# A helical minibinder against a bacterial biotin attachment protein

This site on a bacterial biotin attachment protein posed a problem of mixed chemistry. Tryptophan, methionine and alanine offered nonpolar surface, but shared the site with charged side chains and exposed backbone. A binder had to cover the former while leaving the polar groups either paired or open to water.

Target sequence: MKVEVLLPQWGMGMSEGTVTDWMKKVGDRVEEDEALAEIEAEKATQELESPATGILTEILVQKGEEAKVRSVLAIIETDD

Starting minibinder, 82 residues: SKNDLYYAFEYPLDDFMNILQALYIDPFVDEYMKYKVPEVEKKKGRKLTDDEKDKLKTQVLFSVVPAIQKIFRKQFKAIVNQ

Backbone model:
Amino acid sequence: MKVEVLLPQWGMGMSEGTVTDWMKKVGDRVEEDEALAEIEAEKATQELESPATGILTEILVQKGEEAKVRSVLAIIETDD
Amino acid sequence: SKNDLYYAFEYPLDDFMNILQALYIDPFVDEYMKYKVPEVEKKKGRKLTDDEKDKLKTQVLFSVVPAIQKIFRKQFKAIVNQ
């Protein structure tokens, strides 16, 4: 099953964030709640955590790029 | 599908979190800042600017909101996967 990694809304009024780093690369196995990326938004930073366990198969928003809240940042292929 | 159910939950969760932030999280964070700001100022050896206080407050918020969201997402996943 493909699981989309979305940018969550971490605060009222947050509309976008910038990916400042990826801690994983395409092909890596990731576990639920594992840190995938660092996001900067609203003058603060927060780690983006994996929503599922599986293989990180795609990164759609690269380091340095901006993304809207609820846009797809990456794809995880799960065993389901 | 399970994927469709996860997306159907995210919008209500965002609406709920906005209400929770306005009524409960923001007042809690504001009270916590009364203790956190002096702690940081002691470590720095100076007073924080208004911009630095705003950044610190947002950092505190970013530690609280995702933690609450994670709890609700885990409970929702547990219900859906039973």

All structures and binding outcomes described here were computed, and none came from an assay. Each step was built on, and compared with, the best design up to that point, called the parent. Residues belong to the binder unless marked as the target's.

## The tryptophan loop and its surroundings

Step 1, Lys2Asn + Leu61Ser, was predicted to be neutral. In helix 1, Lys2 had rested against target Met1, whereas Asn2 found no lasting partner. In helix 2, position 61 only grazed target Trp10 and Gly11 with either side chain. The binder shifted, so that Tyr7 left target Glu4 and Leu6, while Asp14 reached target Leu6 and Asn18 hydrogen-bonded to target Arg70. Gains and losses may have cancelled, and the parent stayed.

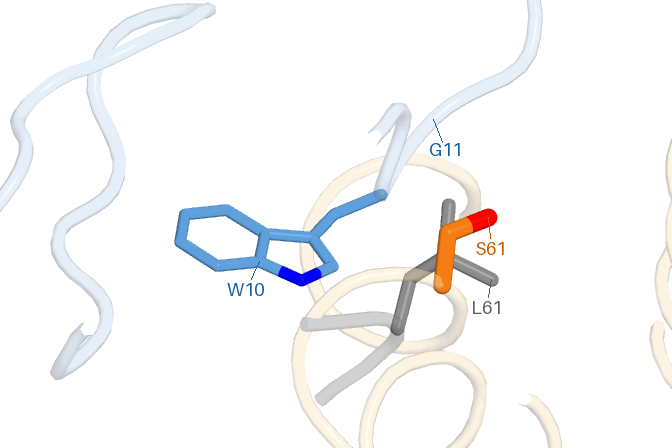
Leu61Ser beside target Trp10 and Gly11, with the old side chain gray, the new one orange and target residues blue. The close-ups each come from a single predicted structure, whose polar contacts are dashed; only those that persist from model to model count as bonds in the text.

Step 2, Asp14Glu + Phe62Tyr, ranked worse and was dropped. Glu14 in helix 1 preserved the salt bridge to target Arg70 and also touched target Gln9. Tyr62 in helix 2 kept the phenylalanine's contacts with target Trp10, Ala41, Glu42, Ala44 and Gln46, adding a hydrogen bond to the backbone of target Ala41. These contacts did not explain the decline.

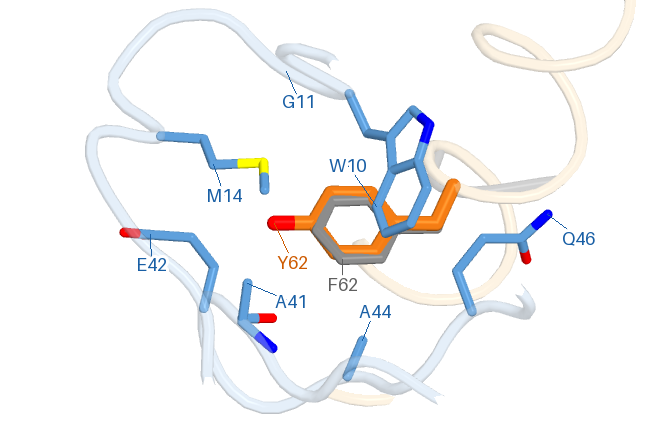
Phe62Tyr among target Trp10, Ala41, Glu42, Ala44 and Gln46.

## The strands and the acidic patch

With Gln59Lys + Lys77Tyr in step 3, predicted affinity decreased, and neither edit was kept. In the parent's helix 2, Gln59 lay against target Ala44 and hydrogen-bonded to the backbone of target Thr45. Further along, Lys77 formed a salt bridge with target Glu32 and a hydrogen bond to the backbone of target Pro51. The edited binder could not be placed reliably, so its contacts were unknown.

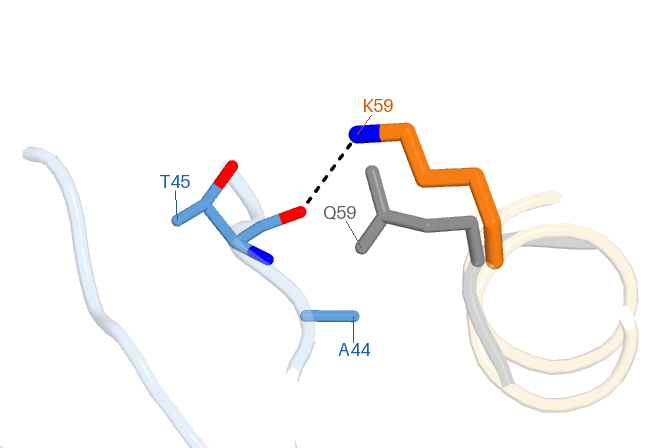
Gln59Lys with target Ala44 and Thr45.

Step 4, Tyr7Phe + Lys77Phe, was predicted to be damaging and was discarded. It removed the helix 1 hydroxyl available for hydrogen bonding to target Glu4, along with the charge that had paired with target Glu32. Again, no dependable binding geometry emerged. Steps 3 and 4 both made position 77 aromatic, suggesting that its charge mattered, although neither tested that change alone.

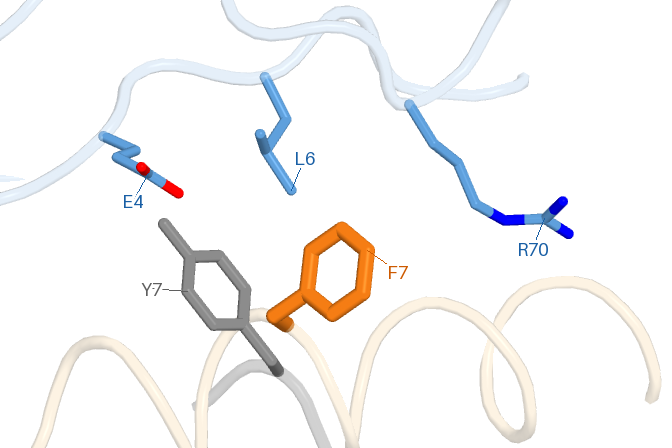
Tyr7Phe with target Glu4, Leu6 and Arg70.

Step 5, Pro66Lys, was predicted to bind far more tightly and became the parent. Pro66, within helix 2, had touched target Trp10 and Gln46. Lysine retained that packing, hydrogen-bonded to target Gln46 and the backbone of target Glu47, and formed a salt bridge with target Glu49. Its hydrocarbon stem and charged tip probably suited a spot where an aromatic ring adjoined polar groups, and removing proline may also have steadied the helix. Elsewhere, Asn3 gained a hydrogen bond to the backbone of target Glu4, while Phe62 lost touch with target Gln46.

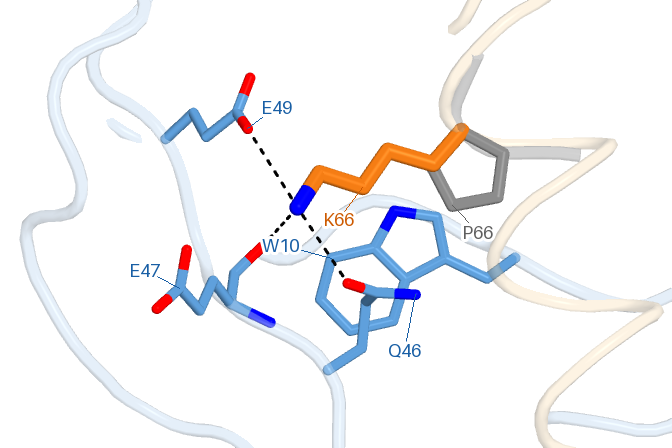
Pro66Lys with target Trp10, Gln46, Glu47 and Glu49.

Gln59Met + Gln69Val, in step 6, was predicted to be deleterious and was not retained. These helix 2 glutamines had hydrogen-bonded to the target backbone at Thr45 and Gln9, respectively. Met59 merely brushed the target, and Val69 made no persistent contact. Neither nonpolar side chain could replace an amide's hydrogen bond, a plausible cause of the loss.

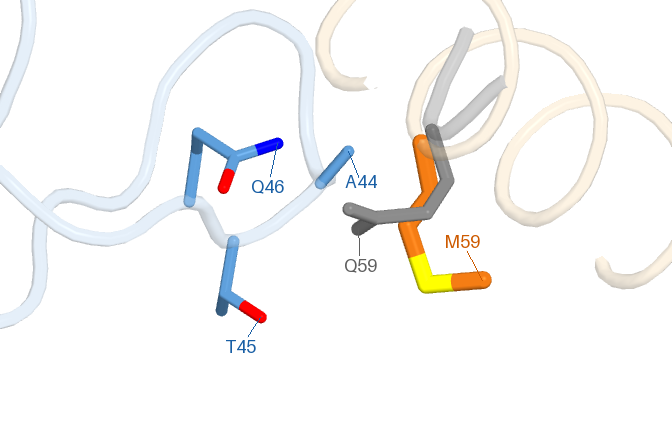
Gln59Met beside target Ala44, Thr45 and Gln46.

## Polar contacts along both helices

Step 7, Asp14Asn, was predicted to be tolerated, leaving the parent in place. In this parent, Asp14 no longer held a stable salt bridge to target Arg70, which may explain why its charge was dispensable. Asn14 leaned against that arginine, while Asn3 lost its bond to the target backbone.

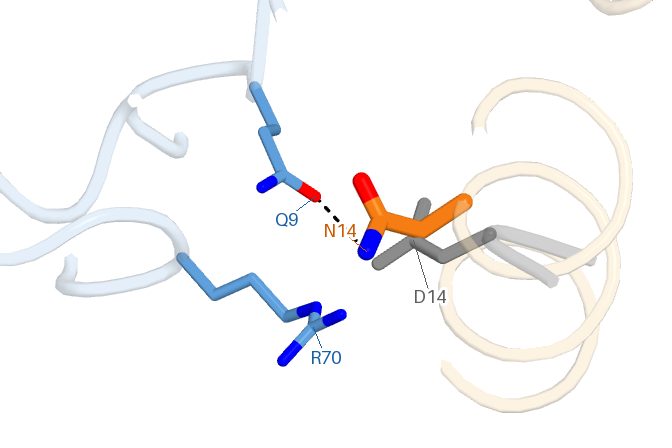
Asp14Asn near target Gln9 and Arg70.

Ser63Asn ranked about level with the parent in step 8 and was not adopted. Both serine and asparagine hydrogen-bonded from helix 2 to target Gln46, so either small polar side chain apparently served.

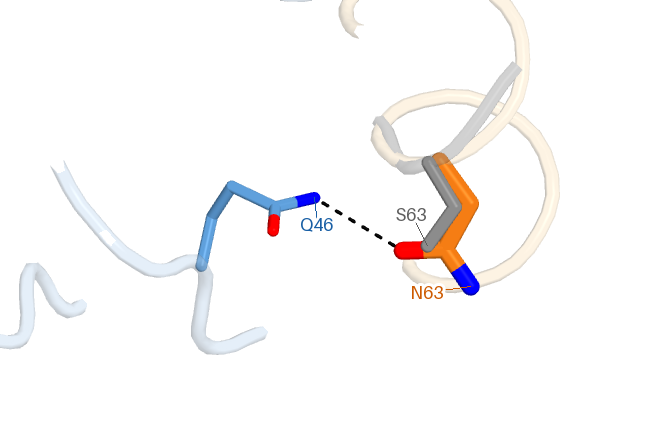
Ser63Asn beside target Gln46.

In step 9, Asn3His left predicted affinity essentially unchanged, and the parent stood. Near the start of helix 1, histidine exchanged the hydrogen bond to the backbone of target Glu4 for contact with target Met1, which Lys2 gave up. This end of the binder seemed to accept several arrangements.

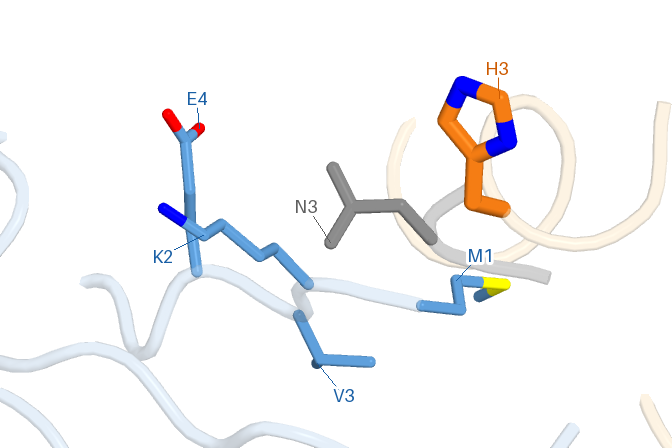
Asn3His with target Met1, Lys2, Val3 and Glu4.

Step 10, Lys55Tyr + Arg73Pro, was predicted to bind more weakly and was set aside. Tyr55 kept the lysine's contact with target Lys43, reached target Ala44 and hydrogen-bonded to target Thr45. Pro73, however, lost the arginine's salt bridges to target Glu32 and Asp33. The binder moved, shedding contacts at the start of helix 1. Lost charge pairing or a proline-induced distortion of helix 2 may have outweighed the tyrosine's new contacts.

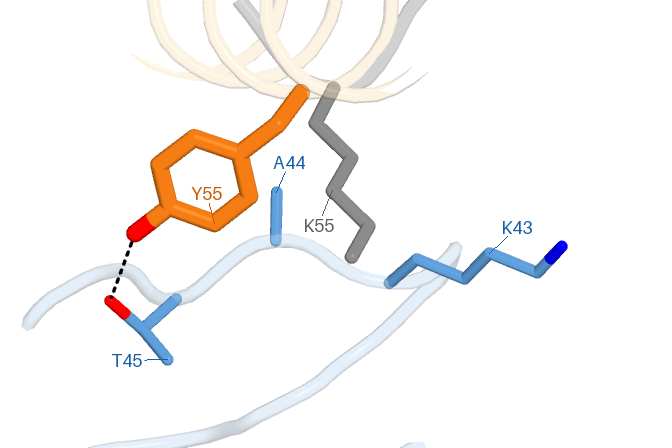
Lys55Tyr with target Lys43, Ala44 and Thr45.

## Helix 1 and the target's glutamine-bearing strand

Step 11, Tyr11Phe + Pro12Ile, was predicted to be beneficial, and both edits were carried forward. Tyr11 had touched target Leu6 and Arg70, whereas Phe11 touched only the arginine. Position 12 had no regular partner before or after, and some contacts of Asn3 and Tyr6 disappeared. The contacts therefore did not account for the gain. Replacing proline may have improved helix 1, but the edits were not separated.

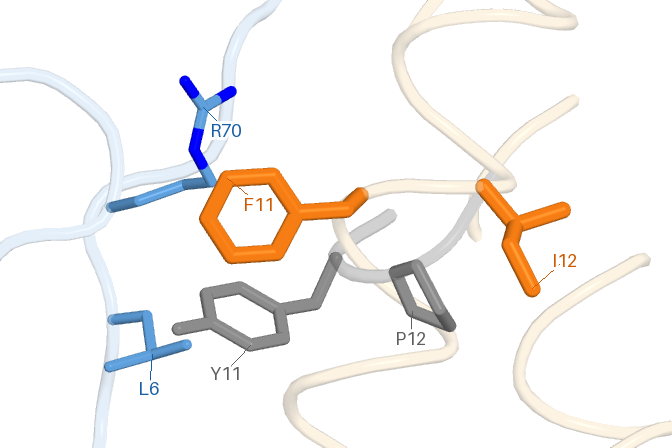
Tyr11Phe + Pro12Ile with target Leu6 and Arg70.

Step 12 applied Ser63Asn to the new parent and was predicted to be neutral. As before, asparagine preserved the hydrogen bond to target Gln46. Asn3 also came to rest against target Glu4, without evident benefit, and Ser63 stayed.

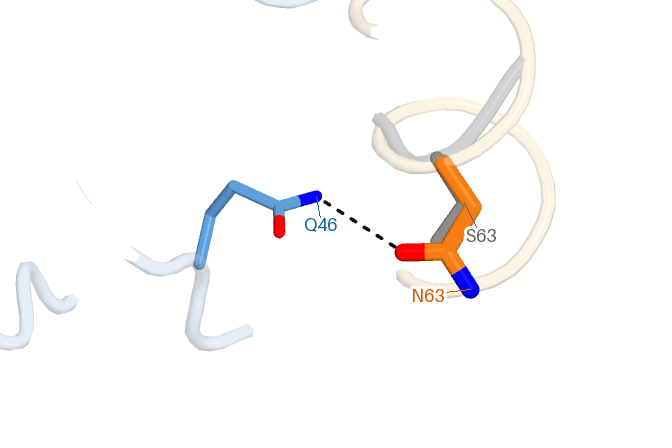
Ser63Asn next to target Gln46.

Val29Ile + Glu31Asp ranked better in step 13 and gave the next parent. Neither helix 1 position engaged the target consistently, before or after. Asn3 gained packing against target Glu4, while Phe62 lost contact with target Met14. An indirect effect on the binder's fold was possible, but the contacts offered no clear explanation.

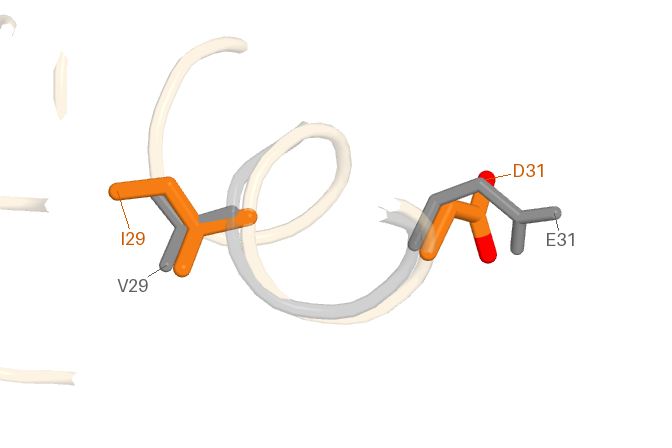
Val29Ile + Glu31Asp, with no target residue near enough to be drawn.

## Backbone and charge contacts of helix 2

Step 14, Gln59Lys, was predicted to be tolerated but did not displace the parent. Lysine gave up the contact with target Ala44 yet still hydrogen-bonded to the backbone of target Thr45, suggesting that a donor was the useful feature here. The result also pointed toward Lys77Tyr as the liability in step 3, though that step had a different parent.

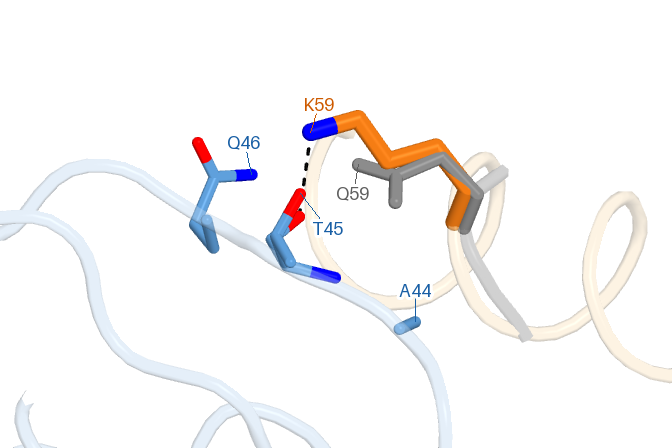
Gln59Lys beside target Ala44, Thr45 and Gln46.

With Gln59Leu + Lys70Tyr in step 15, predicted affinity decreased, so the parent remained. Leu59 lost the bond to target Thr45 and only skimmed the strand, as methionine had. Tyr70 hydrogen-bonded to target Asp33 but forfeited the lysine's salt bridge to target Glu49, and Lys66 no longer packed against target Gln46 and Glu49. Either edit could have been responsible.

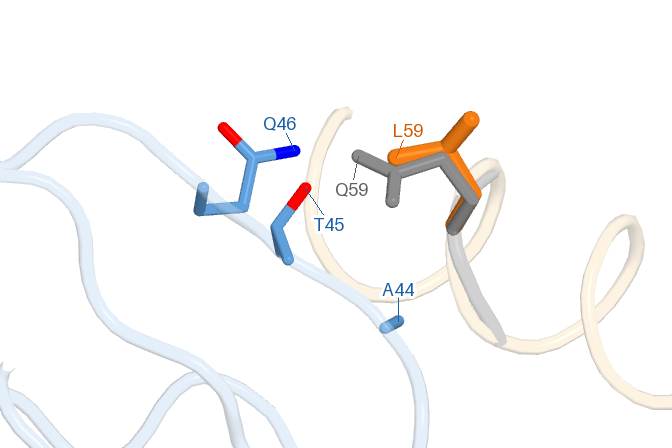
Gln59Leu beside target Ala44, Thr45 and Gln46.

Step 16, Asn18Tyr + Lys77Arg, ranked about the same and was not carried forward. Tyr18 in helix 1 lay against target Met12, as asparagine had. Arg77 reproduced both the salt bridge to target Glu32 and the bond to the backbone of target Pro51, consistent with a preference for a positively charged donor.

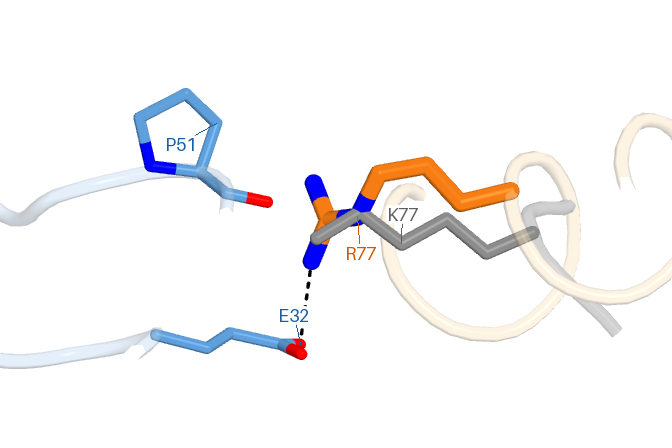
Lys77Arg with target Glu32 and Pro51.

## The whole interface

The best design came from step 13 and carried Tyr11Phe + Pro12Ile + Val29Ile + Glu31Asp + Pro66Lys. It ranked far better than the start, and its interface was predicted with confidence.

Final sequence: SKNDLYYAFEFILDDFMNILQALYIDPFIDDYMKYKVPEVEKKKGRKLTDDEKDKLKTQVLFSVVKAIQKIFRKQFKAIVNQ

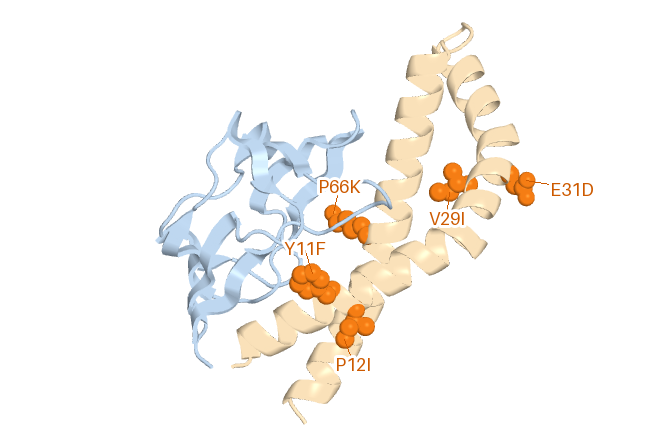
The final complex, with the target pale blue, the binder pale orange and side chains that differ from the start as orange spheres.

The predictions favored a helix 2 that combined nonpolar packing with positive charge. Phe62 and Val65 covered target Trp10, while Lys66, the only edit to bring a gain on its own, spanned from that ring to target Glu49. Lys70, Lys74 and Lys77 paired with target Glu49, Asp33 and Glu32, respectively, and arginine also appeared acceptable at 77. The target backbone was met by hydrogen-bond donors: glutamine or lysine at 59, and glutamine at 21 and 69. On helix 1, Tyr7, Phe11 and Asp14 gathered around target Arg70, although asparagine was tolerated at 14.

The predictions disfavored designs with nonpolar residues at 59 and 69, aromatics in place of Lys70 or Lys77, or proline at 73, as well as Asp14Glu + Phe62Tyr. All of that evidence came from paired edits. Overall, they favored helices with fewer prolines, and long, flexible side chains that could reach the target's backbone and carboxylates.